# Shaping a minibinder for a STAS domain protein

Our target is a STAS domain-containing protein from Nitrospirota, or possibly one domain of it. The site is a mostly helical surface where hydrophobic side chains lie among charged and polar ones.

Here is the target: MSKCITFKDELTIDDLLNNARSLWGELMRYDELTVDISAVKKVDVAAIQMLIATKKECEASGKNLIIRSSGKINEMMSFIGLKL

And here is our starting minibinder, 70 residues long: MPESPEEAFRRILSRVLDDLEEESRDGPPEIFEEAIREFRRAARRLGPKDRDELLRRLKEIEEARRRRRR

Every structure and every shift in binding here is computed, and none has been checked by experiment. We compare each variant with the reference, meaning the best design up to that point.

## M1P + R45H

M1P + R45H is predicted to be beneficial. Binder position 1, in a loop, makes no lasting target contact before or after. In helix 2, Arg45 lies against the target's Asp14 and Asn18, hydrogen bonding to Asn18. Histidine keeps both neighbours but bonds to Asp14 instead. This shorter, less flexible donor may explain the gain, though neither substitution is tested alone. Both enter the reference.

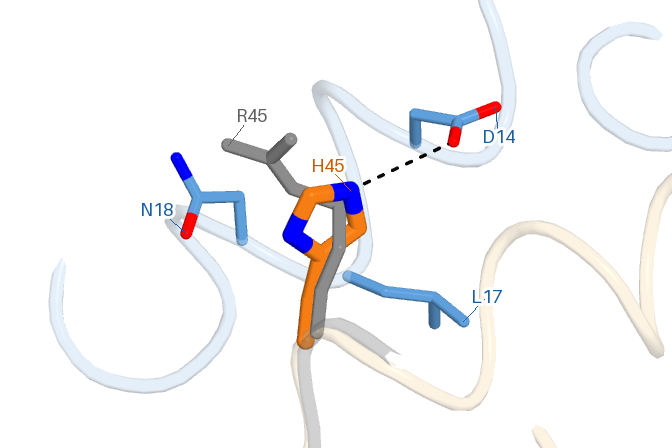
R45H beside target Asp14, Leu17 and Asn18, with the old side chain gray, the new one orange and the target's residues blue. These views use one predicted model apiece and draw its polar contacts as dashes; the text counts only contacts that most of the models share.

## V16N + I31L

V16N + I31L ranks far lower. Val16, in the binder's helix 1, rests on the target's Gln49, Met50 and Ala53, while Ile31, in helix 2, meets target Val45 and Ile80. The variant cannot be placed reliably, so we have no new contacts to inspect. Burying a polar amide could be costly, but leucine's different shape may also matter.

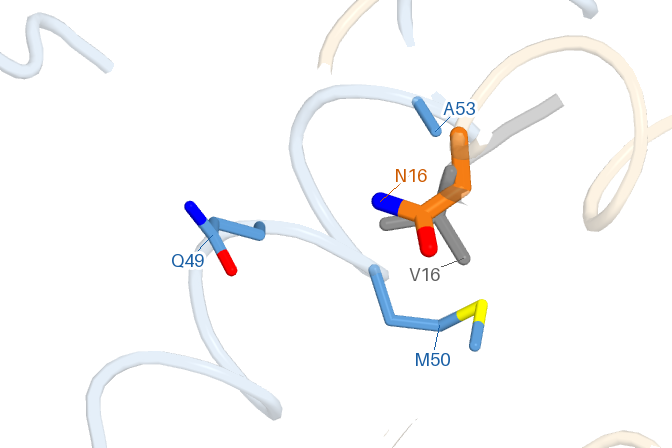
V16N with target Gln49, Met50 and Ala53.

## F9L + I31L

The calculation strongly disfavors F9L + I31L. In the reference, Phe9 of helix 1 nestles among the target's Leu17, Ala20, Trp24 and Met50. Again, no trustworthy arrangement emerges for the variant. Leucine probably fills this hydrophobic patch less well than an aromatic ring, but with I31L also present we cannot assign the blame.

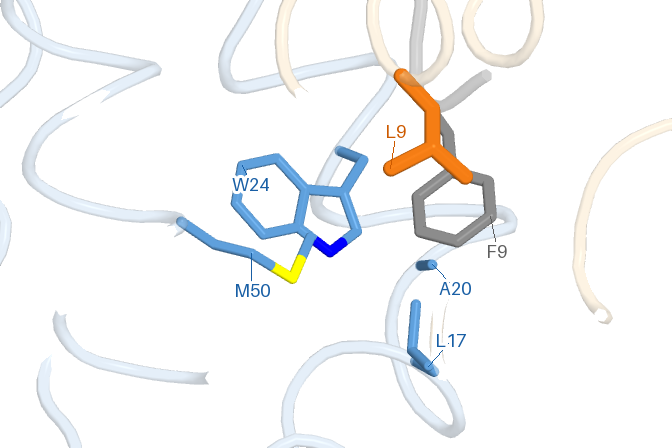
F9L with target Leu17, Ala20, Trp24 and Met50.

## R15P + R41N

R15P + R41N is predicted to be very harmful. In helix 1, Arg15 leans on the target's Lys56 and forms a salt bridge with its Glu57; proline keeps neither contact. In helix 2, Arg41 pairs with target Asp14 and Asp44, whereas asparagine only grazes Asp14. Binder Phe39 gains target Met50, but several contacts near the start of helix 1 vanish. Lost charge pairing and a proline-strained helix are both plausible causes.

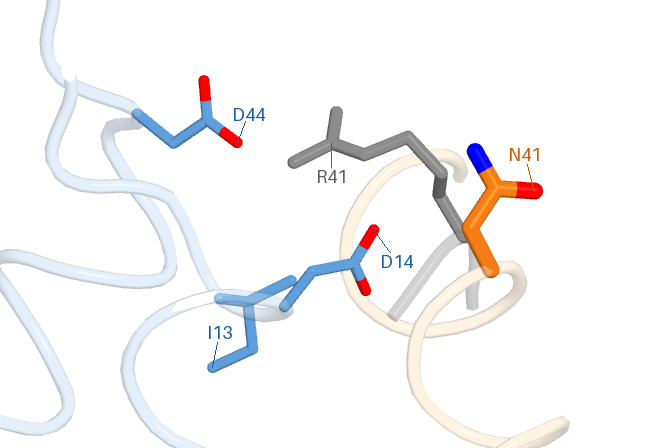
R41N with target Ile13, Asp14 and Asp44.

## L13I + E23P

L13I + E23P, both in helix 1, ranks lower. Isoleucine touches the target's Met50 just as leucine does, but binder Phe9 loses its contact with that methionine. Binder Glu23 merely brushes target Gln49 and Leu82, and proline has no lasting partner. The cost may therefore be indirect, through altered packing or a less stable helix.

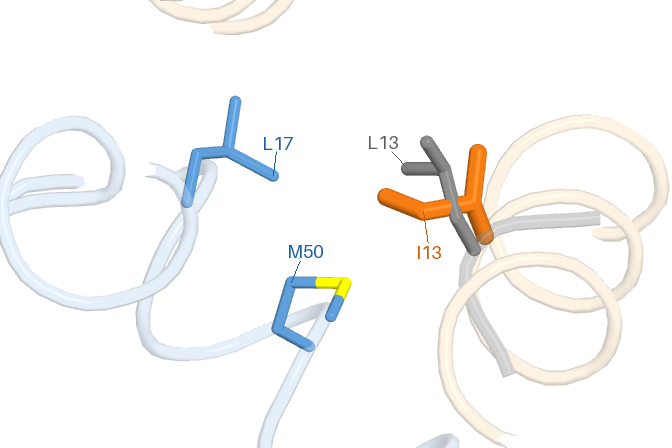
L13I with target Leu17 and Met50.

## I12P + E38M

I12P + E38M is predicted to be deleterious. In helix 1, proline retains isoleucine's target neighbours: Trp24, Met50, Ala53, Thr54 and Glu57. In helix 2, Glu38 hydrogen bonds to the backbone of target Val45 and Ala46, despite the like charge of target Asp44 nearby. Methionine touches Asp44 and Ala46 without that repulsion, but forfeits the bonds. They may be worth more than the repulsion costs, or proline may disturb its helix.

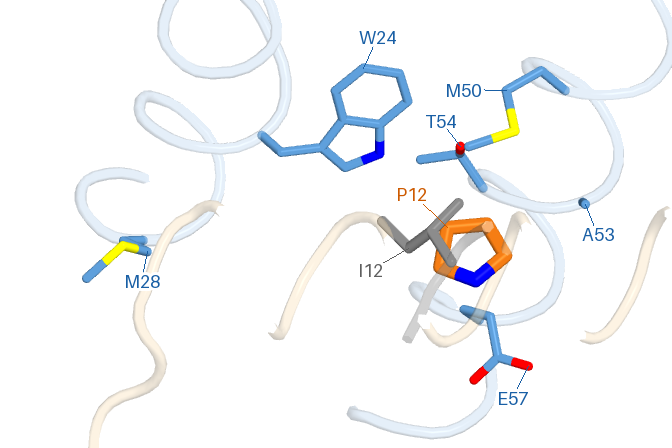
I12P with target Trp24, Met28, Met50, Ala53, Thr54 and Glu57.

## A35L + L54M

A35L + L54M is disfavored by the calculation. Ala35, in helix 2, touches target Val45, and leucine extends to Ala46 and Gln49 as well. Its neighbours shift: binder Glu23 gains a hydrogen bond to Gln49, binder Val16 leaves that glutamine, and binder Glu38 trades packing against Val45 for Ala46. In helix 3, position 54 gives up a faint contact with target Leu17. Crowding is one possible reading; a longer reach need not mean a better fit.

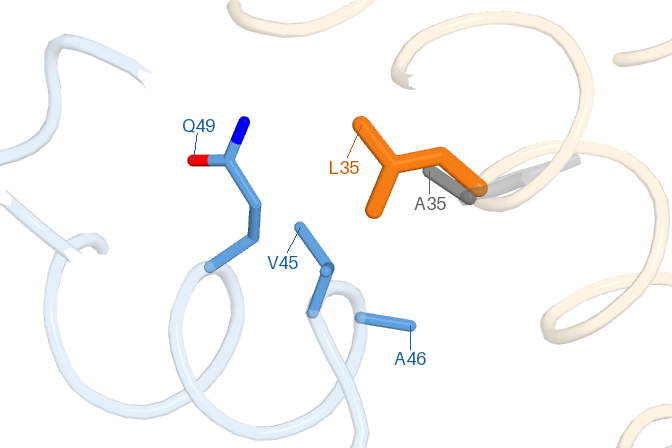
A35L with target Val45, Ala46 and Gln49.

## I31V

On its own, I31V is predicted to be neutral. The shorter side chain keeps the target's Ile80 and lets go of its Val45, suggesting that this second contact contributes little. The reference retains isoleucine.

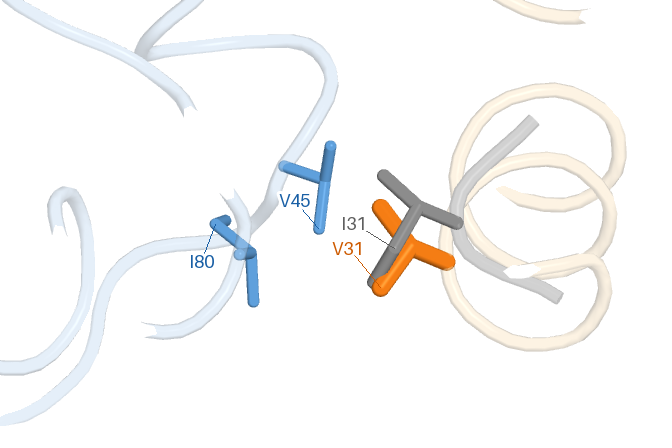
I31V with target Val45 and Ile80.

## E6G

With E6G, the design ranks lower. Glu6, early in helix 1, forms a salt bridge with the target's Arg21, and glycine offers nothing in its place. Binder Phe9 and Ile12 also slip away from target Met50. The missing charge pair probably matters, and glycine's flexibility may loosen the helix too.

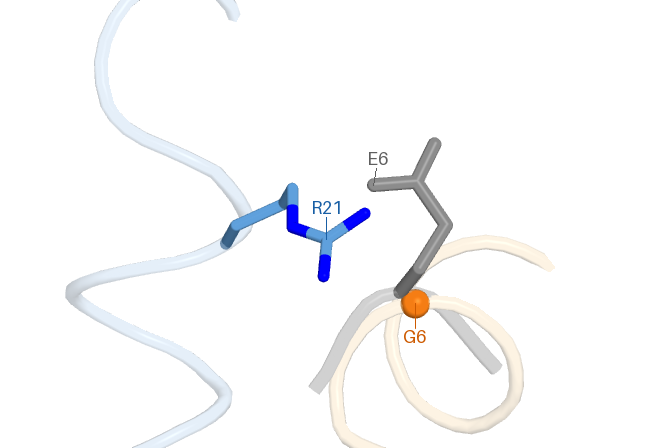
E6G with target Arg21.

## I12T + F39Y

The calculation favors I12T + F39Y. Threonine preserves isoleucine's contacts with target Trp24, Met50, Ala53, Thr54 and Glu57, and adds a hydrogen bond to Trp24. In helix 2, tyrosine keeps phenylalanine's place against target Ile13 and Ala46, and adds a hydrogen bond to Gln49. Elsewhere, binder Pro5 gains target Trp24 and Met28, and binder His45 gains target Leu17.

Notice the shared chemistry: each new hydroxyl finds a partner without sacrificing packing. Either could account for the gain, and we carry both forward.

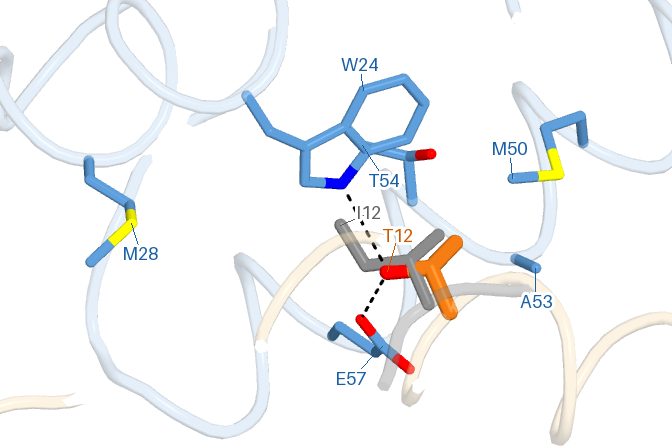
I12T with target Trp24, Met28, Met50, Ala53, Thr54 and Glu57.

## I31V on the updated reference

In this background, I31V is again predicted to be harmless, with no benefit either. Both side chains touch only the target's Ile80, so the extra carbon appears dispensable. The reference is unchanged.

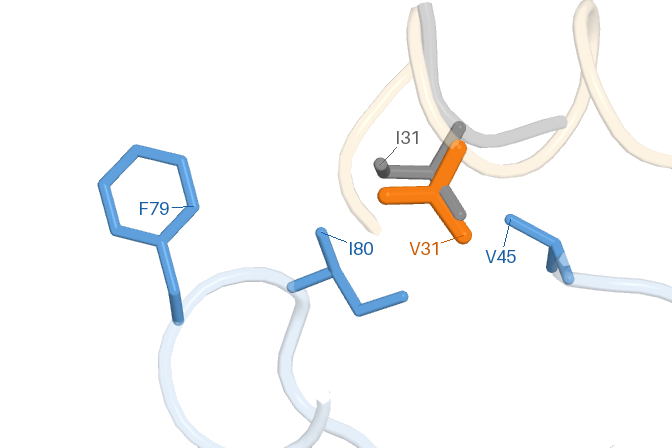
I31V with target Val45, Phe79 and Ile80.

## R11F + Y39A

R11F + Y39A is predicted to be severely deleterious. In the reference, Arg11 of helix 1 forms a salt bridge with target Glu57, and binder Tyr39 engages target Ile13, Ala46 and Gln49. The variant's position on the target is too uncertain to read. Still, phenylalanine cannot supply a charge, nor alanine a ring, and either loss could contribute.

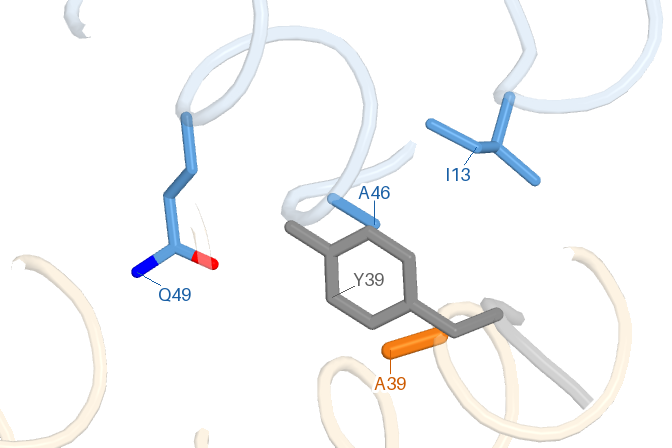
Y39A with target Ile13, Ala46 and Gln49.

## R15D

R15D alone ranks much lower. Binder Arg15 lies along the target's Ala53, Lys56 and Glu57, although the lysine shares its charge. Aspartate abandons that packing and puts a negative charge near Glu57. Binder Arg11, Thr12 and Val16 lose packing as well. We can infer that this position suits a long, positive side chain far better than a short, acidic one.

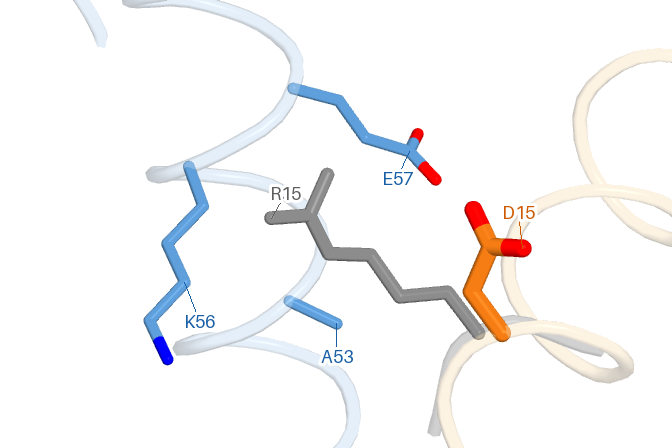
R15D with target Ala53, Lys56 and Glu57.

## V16A

V16A is predicted to be helpful. Where valine touches the target's Gln49, Met50 and Ala53, alanine touches only Met50. But look beyond the substitution: binder Leu20 now reaches Gln49, and binder Ile31 and Ala35 reach target Val45. A smaller, helix-friendly residue may let the binder settle more snugly. This variant becomes the reference.

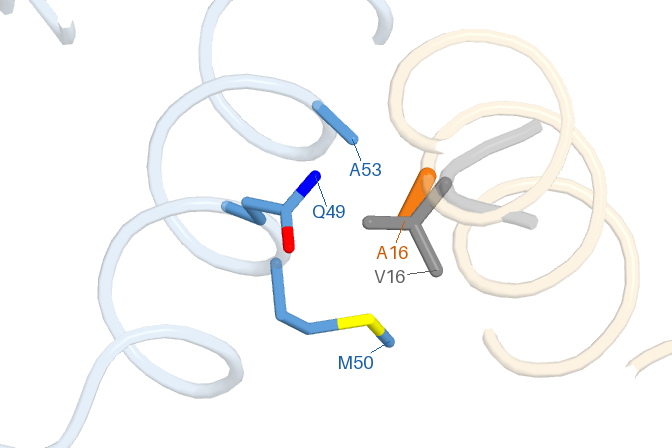
V16A with target Gln49, Met50 and Ala53.

## I31L + A42R

I31L + A42R is heavily disfavored by the calculation. Leucine keeps target Ile80 but loses Val45. Ala42, in helix 2, sits against the target's Ile13, Asp14 and Leu17. Arginine gives up Leu17, lies along target Thr12 and Ile13, and forms salt bridges with target Glu10, Asp14 and Asp44.

Those attractive contacts do not explain the result. Contacts also rearrange in helix 1, where Glu6 stops resting on target Arg21, so the bulky arginine may displace the binder. Once more, I31L clouds the interpretation.

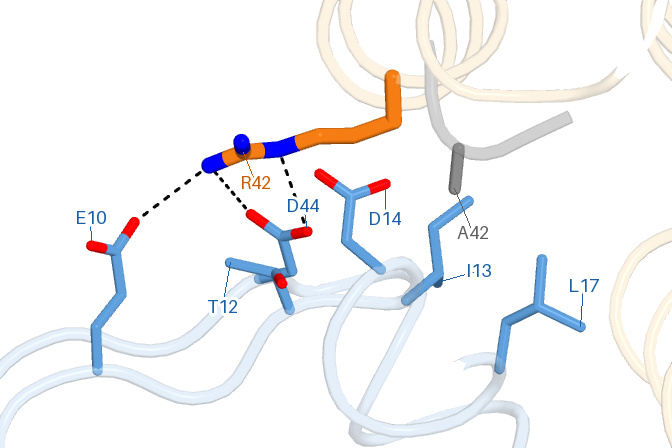
A42R with target Glu10, Thr12, Ile13, Asp14, Leu17 and Asp44.

## A16E + L54F

A16E + L54F ranks far below the reference. Binder Ala16 rests on target Met50, and binder Leu54 scarcely reaches target Leu17; for the variant, we get no dependable complex. A larger, charged residue at position 16 may fit poorly, consistent with the asparagine and alanine variants. Phenylalanine could also upset the binder's own packing.

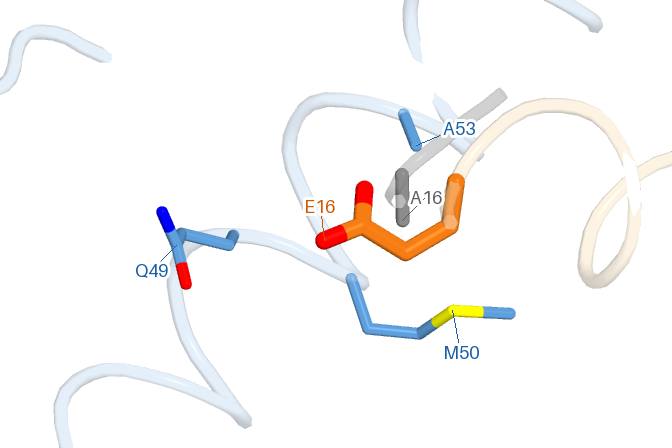
A16E with target Gln49, Met50 and Ala53.

## What this target wants from a binder

The best design combines M1P + I12T + V16A + F39Y + R45H. It ranks far higher than the start, and its interface is predicted with confidence.

Its sequence is: PPESPEEAFRRTLSRALDDLEEESRDGPPEIFEEAIREYRRAARHLGPKDRDELLRRLKEIEEARRRRRR

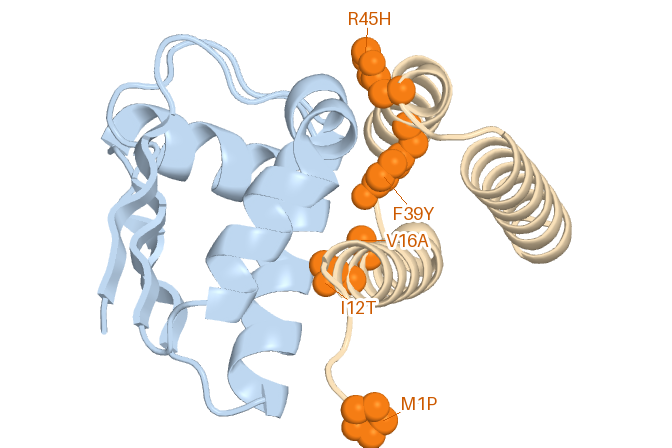
The whole final complex, with the target pale blue, the binder pale orange and the side chains that differ from the start as orange spheres.

Along the binder's helix 1, the predictions favor an aromatic Phe9 and a hydrogen-bonding Thr12 against the target's Trp24 and Met50, with a small alanine at position 16. Complementary charges surround them: binder Glu6 faces target Arg21, and binder Arg11 and Arg15 face target Glu57.

Along helix 2, they favor Glu38 bonding to the target's backbone, a ring at position 39 against target Ile13 and Ala46, and Arg41 and His45 meeting target Asp14. The bond from binder Tyr39 to target Gln49 is absent from the final model, so the ring's packing looks like the steadier feature. Binder positions 35 and 42 seem best kept small, while position 31 accepts isoleucine or valine.

Many of these preferences rest on paired substitutions; the cleanest evidence is at binder positions 6, 15, 16 and 31. With that caution, the predictions argue against prolines within helix 1, removing or reversing the paired charges, and adding bulk where alanine already meets the target.